# Editing a nanobody against the flagellar protein FlaG

Target, FlaG from *Acidaminococcus* (possibly one domain of it): MTNMKHRDPKTDDIYMISDRKGWRKTREGQKMTLELNEEQRAELARLQALDAKQKARVLELLENTLSAADVHVFLTLDDSKETVTISYLESCKPNKVVNINLDNPMAMLVDIFKSAGRDLLEEA

Starting binder, a 114-residue nanobody: QVQLQESGGGLVQAGGSLRLSCAASGSDFDIEEAGWYRQAPGKQREFVAISHDTSTKYAGSVKGRFTISRDNAKNTVYLQMNSLEPEDTAVYYCNVQIDDDAYWGQGTQVTVSA

Co-folded model of the target and the binder:
């Protein structure tokens, strides 16, 4: 239950900012991260790990959606490098690496299609 | 400089098992991605399995029967093939990506008799 009354108010502020708009990429977000104490850094890491899990799930769903359109790829998230690798399972052309930065899952999808949309269309 | 040595193929009866190996040798390197593909006579090469970091994916026709794995200490990639069917008969190729270059093995024949 994410609406627990024991949540630290400052941690809630960090979570809301970091979850919504790619805040971790902004100058303000980076400065606030450097000012965090150990507890706050641990909570931010927990929130970032949850975000990475959501991204991985979204990529799995995208793989399935593309497969239904006869586009066969394997999408691999490396959240620490802030990349998604596209492996082409039938054409075997070179892998495509897409920089996603610390985007939320929706922004990640936008980055993928901006960078690789033409390549994916060619697989169809 | 990277050399791939495939082994483990052969003749097996339907329902049997085989384990294919693909050993990479050369200078120091990290295998980022490894995969197995196969080509049956008169057919196009098709995807079988892929491993990238800790994630894996399988072709639908082999899911649940085949398992890709890696031994990082030996720089070796494996394909464990269980419950083999005559339709699995093909030349199997390993593919690895090292330092942004892709390498292919020479292929190993797997023949599954009825």
């Amino acid at each position: 239950m994410t609406n627990m009354k024991h949540r630290d108010p400052k941690t809630d502020d960090i979570y809301m900012i970091s979850d919504r708009k790619g805040w971790r990429k902004t100058r303000e977000g980076q400065k606030m991260t450097l000012e965090l104490n150990e507890e706050q850094r641990a909570e931010l890491a927990r929130l970032q790990a949850l975000d990475a899990k959501q991204k991985a799930r979204v990529l799995e769903l995208l793989e399935n959606t593309l497969s239904a359109a006869d586009v066969h790829v394997f999408l691999t998230l490396d959240d620490s490098k802030e990349t998604v690798t596209i492996s082409y399972l039938e054409s075997c052309k070179p892998n495509k690496v897409v920089n996603i930065n610390l985007d939320n899952p929706m922004a990640m999808l936008v980055d993928i299609f901006k960078s690789a949309g033409r390549d994916l269309l060619e697989e169809a | 400089q990277v050399q791939l040595q495939e082994s483990g193929g052969g003749l097996v009866q339907a329902g049997g098992s085989l384990r294919l190996s693909c050993a990479a040798s050369g200078s120091d390197f990290d295998i980022e991605e490894a995969g197995w593909y196969r080509q049956a006579p008169g057919k196009q090469r098709e995807f079988v399995a892929i491993s990238h970091d800790t994630s894996t994916k399988y072709a639908g026709s082999v899911k649940g029967r085949f398992t890709i794995s890696r031994d990082n200490a030996k720089n070796t990639v494996y394909l464990q093939m269980n419950s083999l069917e005559p339709e699995d008969t093909a030349v199997y190729y390993c593919n690895v990506q090292i330092d942004d270059d892709a390498y292919w093995g020479q292929g190993t024949q797997v023949t599954v008799s009825a």

The site lay mainly on FlaG's strands and loops. The nanobody's CDR2 covered target Phe74, Thr76, Thr85 and Leu89 and reached helical Glu63. CDR1 and CDR3 hydrogen-bonded to target Asn95, while framework residues met target Leu89 and Cys92. Numbering is sequential along each chain, not an antibody scheme.

All structures and binding effects here are predictions, and none was measured experimentally. Each design was made from, and compared with, the best so far, called the reference. Edited residues always belong to the binder.

## Design 1: Ile50→Phe, Ser55→Val, Lys57→Trp

All three original CDR2 residues touched target Phe74. Ile50 and Lys57 also met target Leu89, and Lys57 formed a salt bridge with target Glu63. The modelled interface deteriorated, and no reliable pose emerged. Crowding by two aromatic rings or loss of the charge pair may have contributed.

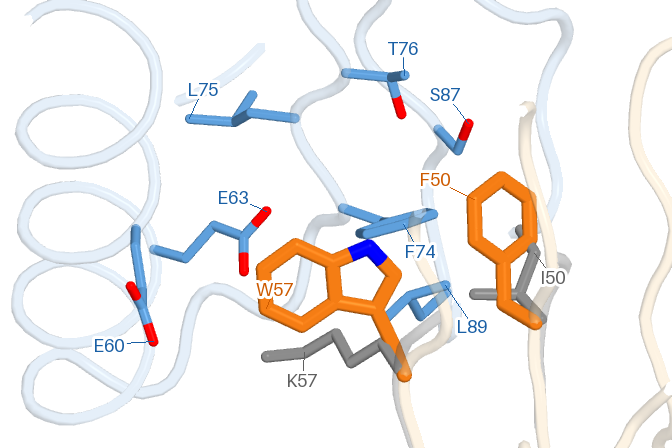
Lys57→Trp and Ile50→Phe, overlaid on the earlier pose near target Glu63, Phe74 and Leu89, with old side chains gray, new ones orange and target residues blue. The close-ups each come from a single predicted structure, whose polar contacts are dashed; some don't hold up in repeat predictions, and the text doesn't count them.

## Design 2: His52→Phe, Thr56→Ile, Ile98→Val

His52 rested against target Phe74, Thr76 and Thr85, Thr56 grazed Phe74, and Ile98 had no consistent partner. With these edits the modelled interface deteriorated, leaving the binder's placement uncertain. Phenylalanine lacks histidine's polar nitrogens, which may matter beside two threonines, but no edit could be singled out.

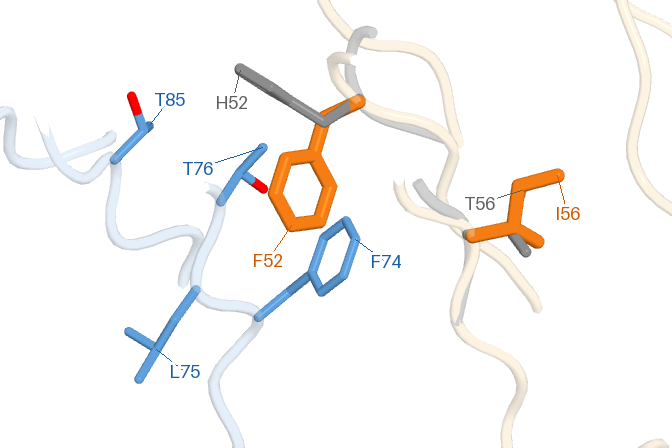
His52→Phe and Thr56→Ile, overlaid on the earlier pose near target Phe74, Thr76 and Thr85.

## Design 3: Gln97→Trp

In CDR3, Gln97 hydrogen-bonded to target Asn95. The modelled interface improved, and this design became the reference. Tryptophan lay against target Pro94 and Asn95, suggesting that a broad ring covering this loop was worth more than the hydrogen bond it replaced.

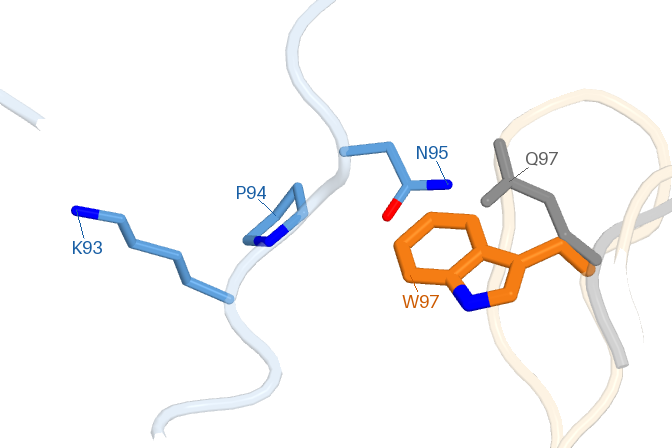
Gln97→Trp beside target Lys93, Pro94 and Asn95.

## Design 4: Thr56→Ile

Thr56, at the edge of the CDR2 patch, only brushed target Phe74. Changing it alone made the modelled interface deteriorate. Isoleucine made the same marginal contact, so the contacts did not explain the decline.

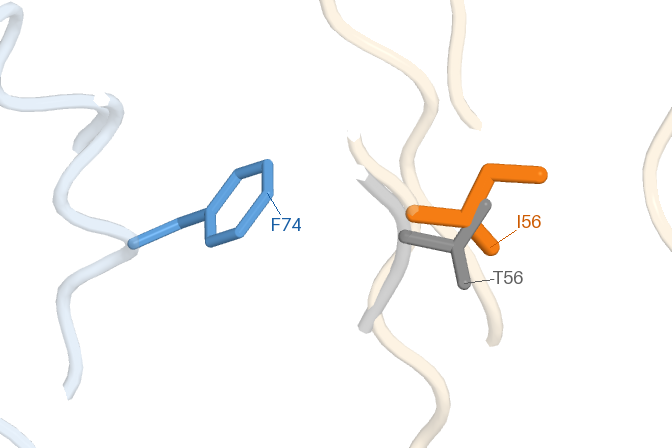
Thr56→Ile beside target Phe74.

## Design 5: Ile50→Leu, Ser55→Thr, Thr56→Asn

Ile50 sat against target Phe74 and Leu89, Ser55 met Phe74, and Thr56 skimmed it. The modelled interface deteriorated sharply, with no dependable pose. Even leucine, an isomer of isoleucine, branches differently and might fit poorly here, although the other edits could have been responsible.

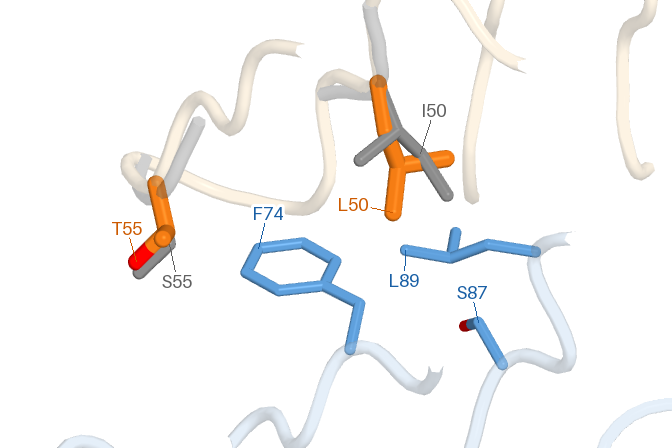
Ile50→Leu and Ser55→Thr, overlaid on the earlier pose near target Phe74, Ser87 and Leu89.

## Design 6: Trp97→Phe

Trp97 covered target Pro94 and Asn95. With phenylalanine there, the modelled interface deteriorated. The new ring met target Cys92 instead, and binder Tyr37 gained a hydrogen bond to the backbone of target Leu89. Aromatic character alone was apparently insufficient, perhaps because the smaller ring covered less of the loop.

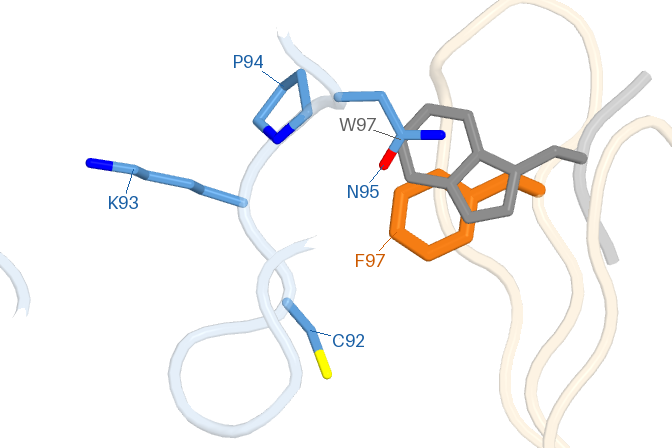
Trp97→Phe beside target Cys92, Pro94 and Asn95.

## Design 7: Ile50→Tyr

Ile50 made nonpolar contact with target Phe74 and Leu89. This single edit caused a large deterioration in the modelled interface, and the binder could not be placed with confidence. Tyrosine's ring and hydroxyl probably needed more room than this spot offered.

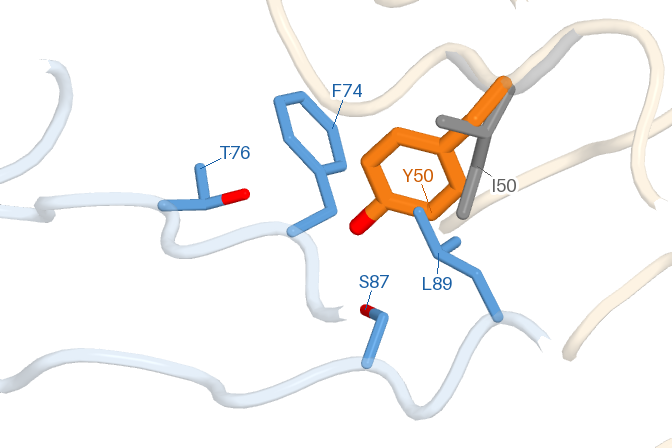
Ile50→Tyr, overlaid on the earlier pose near target Phe74, Thr76, Ser87 and Leu89.

## Design 8: Glu33→Gln

Glu33 in CDR1 hydrogen-bonded to target Ser87 and Asn95. The modelled interface improved, making this the new reference, with Gln33 and Trp97 carried forward. Glutamine kept both bonds. Binder Tyr37 gained packing and a backbone hydrogen bond with target Leu89, and binder Trp97 reached target Cys92. An amide of the same length probably served these neutral partners without the cost of burying a charge.

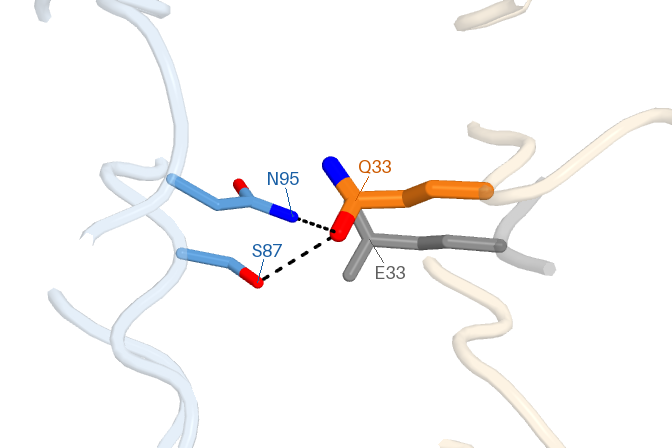
Glu33→Gln beside target Ser87 and Asn95.

## Design 9: Ile50→Tyr, Thr56→Arg, Lys57→Ile

Ile50 and Lys57 lay against target Phe74 and Leu89, Lys57 also paired with target Glu63, and Thr56 grazed Phe74. The modelled interface deteriorated greatly and lacked a credible pose. Tyr50 had already done similar damage alone, so little could be learned about the other edits, though isoleucine could not have kept the salt bridge.

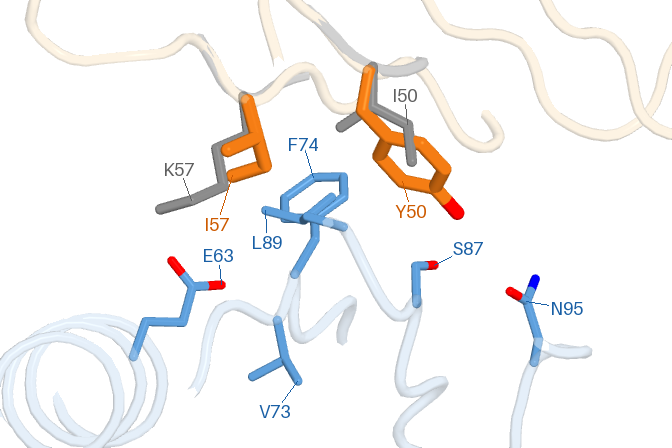
Lys57→Ile and Ile50→Tyr, overlaid on the earlier pose near target Glu63, Phe74 and Leu89.

## Design 10: Ile50→Thr

Threonine branches like Ile50, which touched target Phe74 and Leu89, but is smaller and polar. The modelled interface deteriorated severely, and no pose was trustworthy. Together with the tyrosine result, this suggested that the position needed both a close fit and a nonpolar surface.

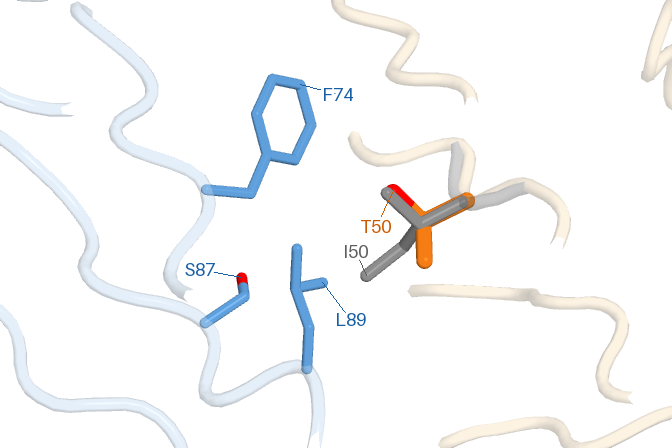
Ile50→Thr, overlaid on the earlier pose near target Phe74, Ser87 and Leu89.

## Design 11: Asp53→Asn, Ser55→Lys, Asp100→Tyr

Asp53 sat near the like charge of target Asp78, Ser55 touched target Phe74, and Asp100 in CDR3 had no stable contact. The modelled interface improved, and all three edits entered the reference.

Asn53 lightly touched target Thr76, Leu77 and Asp78. Lys55 kept the Phe74 contact and added a salt bridge to target Glu63 and a hydrogen bond to the backbone of target Leu75. Tyr100 settled against target Val97. Elsewhere, binder Glu32 paired with target Lys81, binder Lys57 bonded to the backbone of target Val73, and binder Trp97 reached target Thr85. Binder Tyr37 lost its contacts with target Leu89, and binder Arg45 its bond to the backbone of target Glu90. Better charge matching and added packing were plausible causes, but this design could not divide the credit.

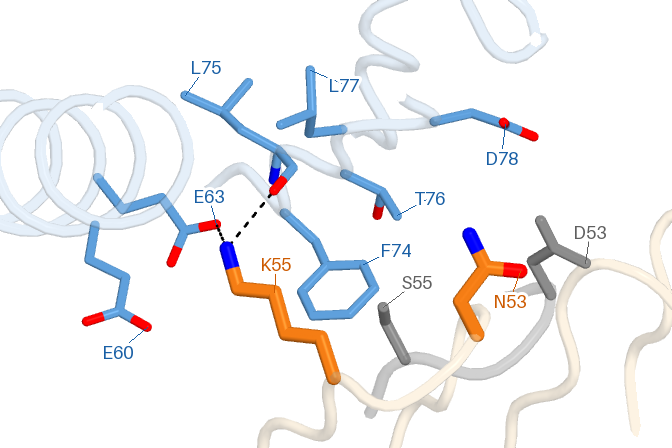
Ser55→Lys and Asp53→Asn beside target Glu63, Phe74, Leu75 and Asp78.

## Design 12: Ile50→Pro, His52→Arg, Tyr100→Asp

Ile50 met target Phe74 and Leu89, His52 met target Phe74, Thr76 and Thr85, and Tyr100 met target Val97. Here the modelled interface deteriorated. Pro50 retained only Leu89, Arg52 kept Phe74 and hydrogen-bonded to Thr76, and Asp100 bonded to target Asn95. Among other shifts, binder Gln33 lost its bond to Asn95, and binder Glu32 its salt bridge. The new hydrogen bonds apparently did not repay these losses and the reduced packing.

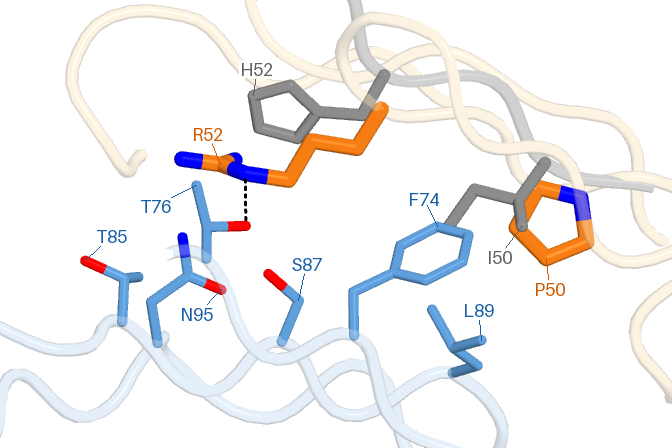
His52→Arg and Ile50→Pro near target Phe74, Thr76, Thr85 and Leu89, with the old binder overlaid on the new pose.

## Design 13: His52→Leu, Asn53→Gln, Tyr100→Phe

His52 lay on target Phe74, Thr76 and Thr85, Asn53 brushed target Thr76 through Asp78, and Tyr100 touched target Val97. A steep deterioration of the modelled interface followed, with no convincing pose. Losing histidine's flat, polar ring was one possible cause, but that change was never tested alone.

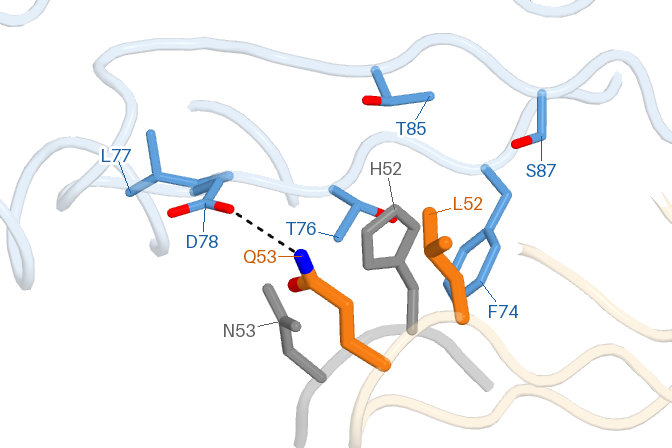
His52→Leu and Asn53→Gln beside target Phe74, Thr76, Asp78 and Thr85.

## Design 14: Gln33→Thr

Gln33 linked target Ser87 and Asn95 through hydrogen bonds. The modelled interface deteriorated markedly. Threonine held only Asn95. Binder Glu32 lost its salt bridge, and binder Trp97 traded target Thr85 and Val97 for Pro94. Both glutamate and glutamine had reached Ser87 as well as Asn95, so threonine was probably too short.

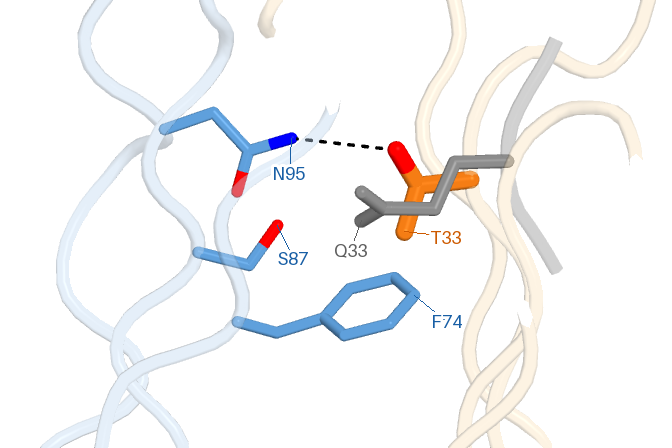
Gln33→Thr beside target Phe74, Ser87 and Asn95.

## Design 15: Lys55→Phe

Lys55 engaged target Glu63, Phe74 and the Leu75 backbone. After this edit, the modelled interface deteriorated substantially. Phenylalanine lay on target Phe74 and Thr76 but made neither polar interaction. The binder also lost Glu32's salt bridge, Lys57's backbone bond and Trp97's contact with target Thr85. A rigid ring seemingly could not replace the charged tip and may have unsettled the wider fit.

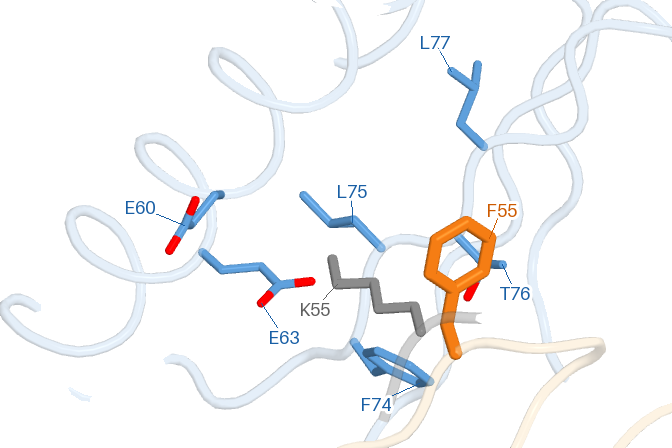
Lys55→Phe beside target Glu63, Phe74, Leu75 and Thr76.

## Design 16: Lys55→Met

Methionine is long and flexible like Lys55, but lacks the amine that bonded to target Glu63 and Leu75. The modelled interface deteriorated, though less than with phenylalanine. Met55 touched target Phe74 and Thr76, and binder Lys57 again lost its bond to the backbone of target Val73. Flexibility may have limited the damage, but both replacements pointed to the value of lysine's charged end.

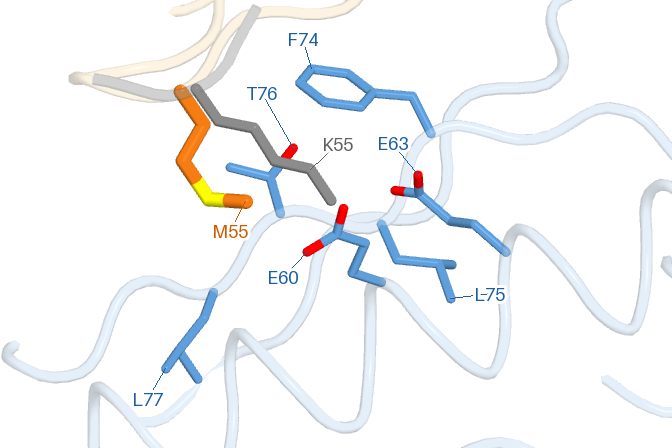
Lys55→Met beside target Glu63, Phe74, Leu75 and Thr76.

## Design 17: Thr56→Ser

Thr56 had only slight contact with target Phe74. The modelled interface was essentially unchanged, and the reference kept threonine. Serine grazed Phe74 in the same way. Given the decline with isoleucine, a small hydroxyl-bearing side chain seemed to suit this position, with or without the methyl group.

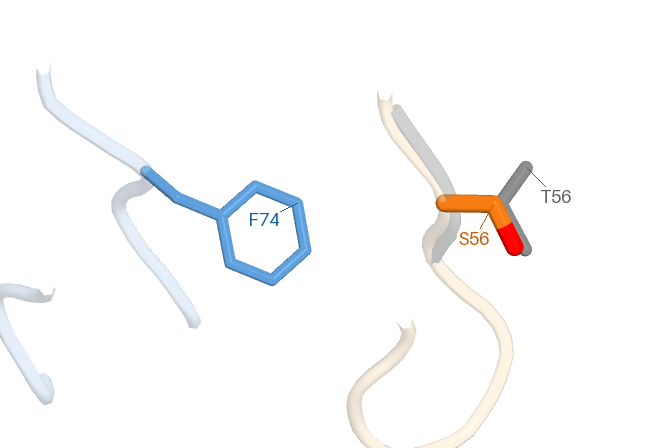
Thr56→Ser beside target Phe74.

## Design 18: Ile50→Val, Asn53→Arg, Tyr100→Lys

Ile50 touched target Phe74 and Leu89, Asn53 sat loosely by target Asp78, and Tyr100 leaned on target Val97. The modelled interface deteriorated considerably. Val50 kept both partners, and Arg53 met target Thr76 and formed a salt bridge with Asp78, but Lys100 found no lasting contact. Binder His52 gained a bond to Thr76, while binder Glu32 lost its salt bridge and binder Trp97 traded target Thr85 and Val97 for Pro94. The new charge pair apparently could not offset the losses, whichever edit caused them.

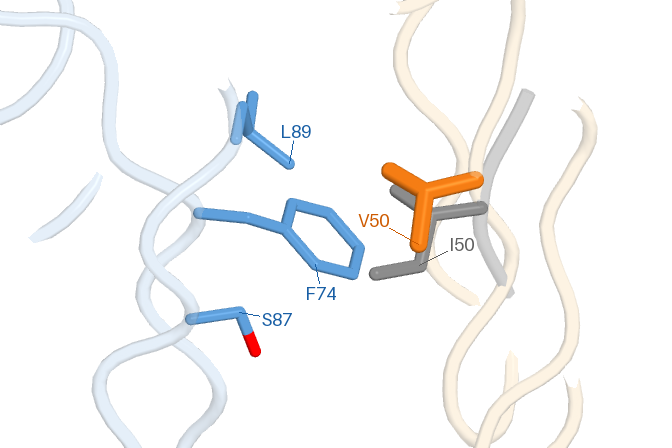
Ile50→Val beside target Phe74, Ser87 and Leu89.

## The resulting nanobody

Design 11 was the best overall, carrying Glu33→Gln, Asp53→Asn, Ser55→Lys, Gln97→Trp and Asp100→Tyr. Its modelled interface was confidently placed and greatly improved over the start.

Final sequence: QVQLQESGGGLVQAGGSLRLSCAASGSDFDIEQAGWYRQAPGKQREFVAISHNTKTKYAGSVKGRFTISRDNAKNTVYLQMNSLEPEDTAVYYCNVWIDYDAYWGQGTQVTVSA

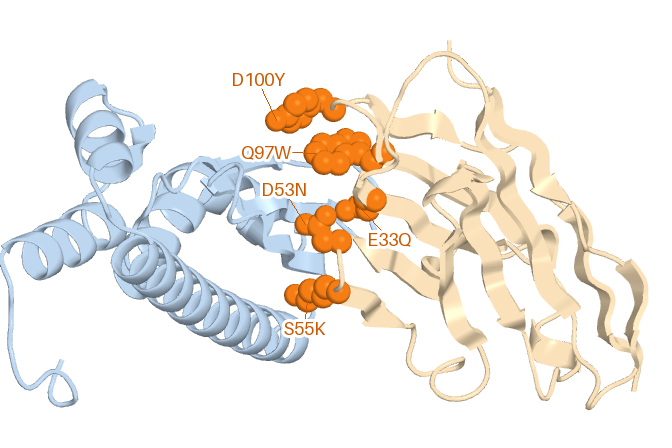
The final complex, with the target pale blue, the binder pale orange and side chains that differ from the start as orange spheres.

## What FlaG wants from a binder

The predictions favored a closely fitted nonpolar contact with target Phe74 and Leu89, supplied by binder Ile50. Every design that changed it fared worse, though only tyrosine and threonine were tested alone. Nearby, binder Lys55 and Lys57 offered carbon chains to Phe74 and positive tips to target Glu63 and the strand backbone. Binder His52 and Lys57 were changed only in combinations, so the case for keeping them was less direct.

Toward target Ser87 and Asn95, the predictions favored a neutral side chain long enough to bond to both, as binder Gln33 did. They also favored tryptophan's broad ring at binder position 97, which finally covered target Thr85, Asn95 and Val97. Binder Asn53 near target Asp78 and binder Tyr100 on target Val97 belonged to the best design, but their separate contributions remained unknown. Framework contacts with target Leu89 and Cys92, and binder Glu32's pairing with target Lys81, completed the interface.

On the binder, the predictions argued against bulky or polar replacements at 50, hydrophobic replacements for Lys55, isoleucine at 56, a short side chain at 33 and a smaller ring at 97. A new hydrogen bond or salt bridge was no assurance of a better design when established contacts were lost with it.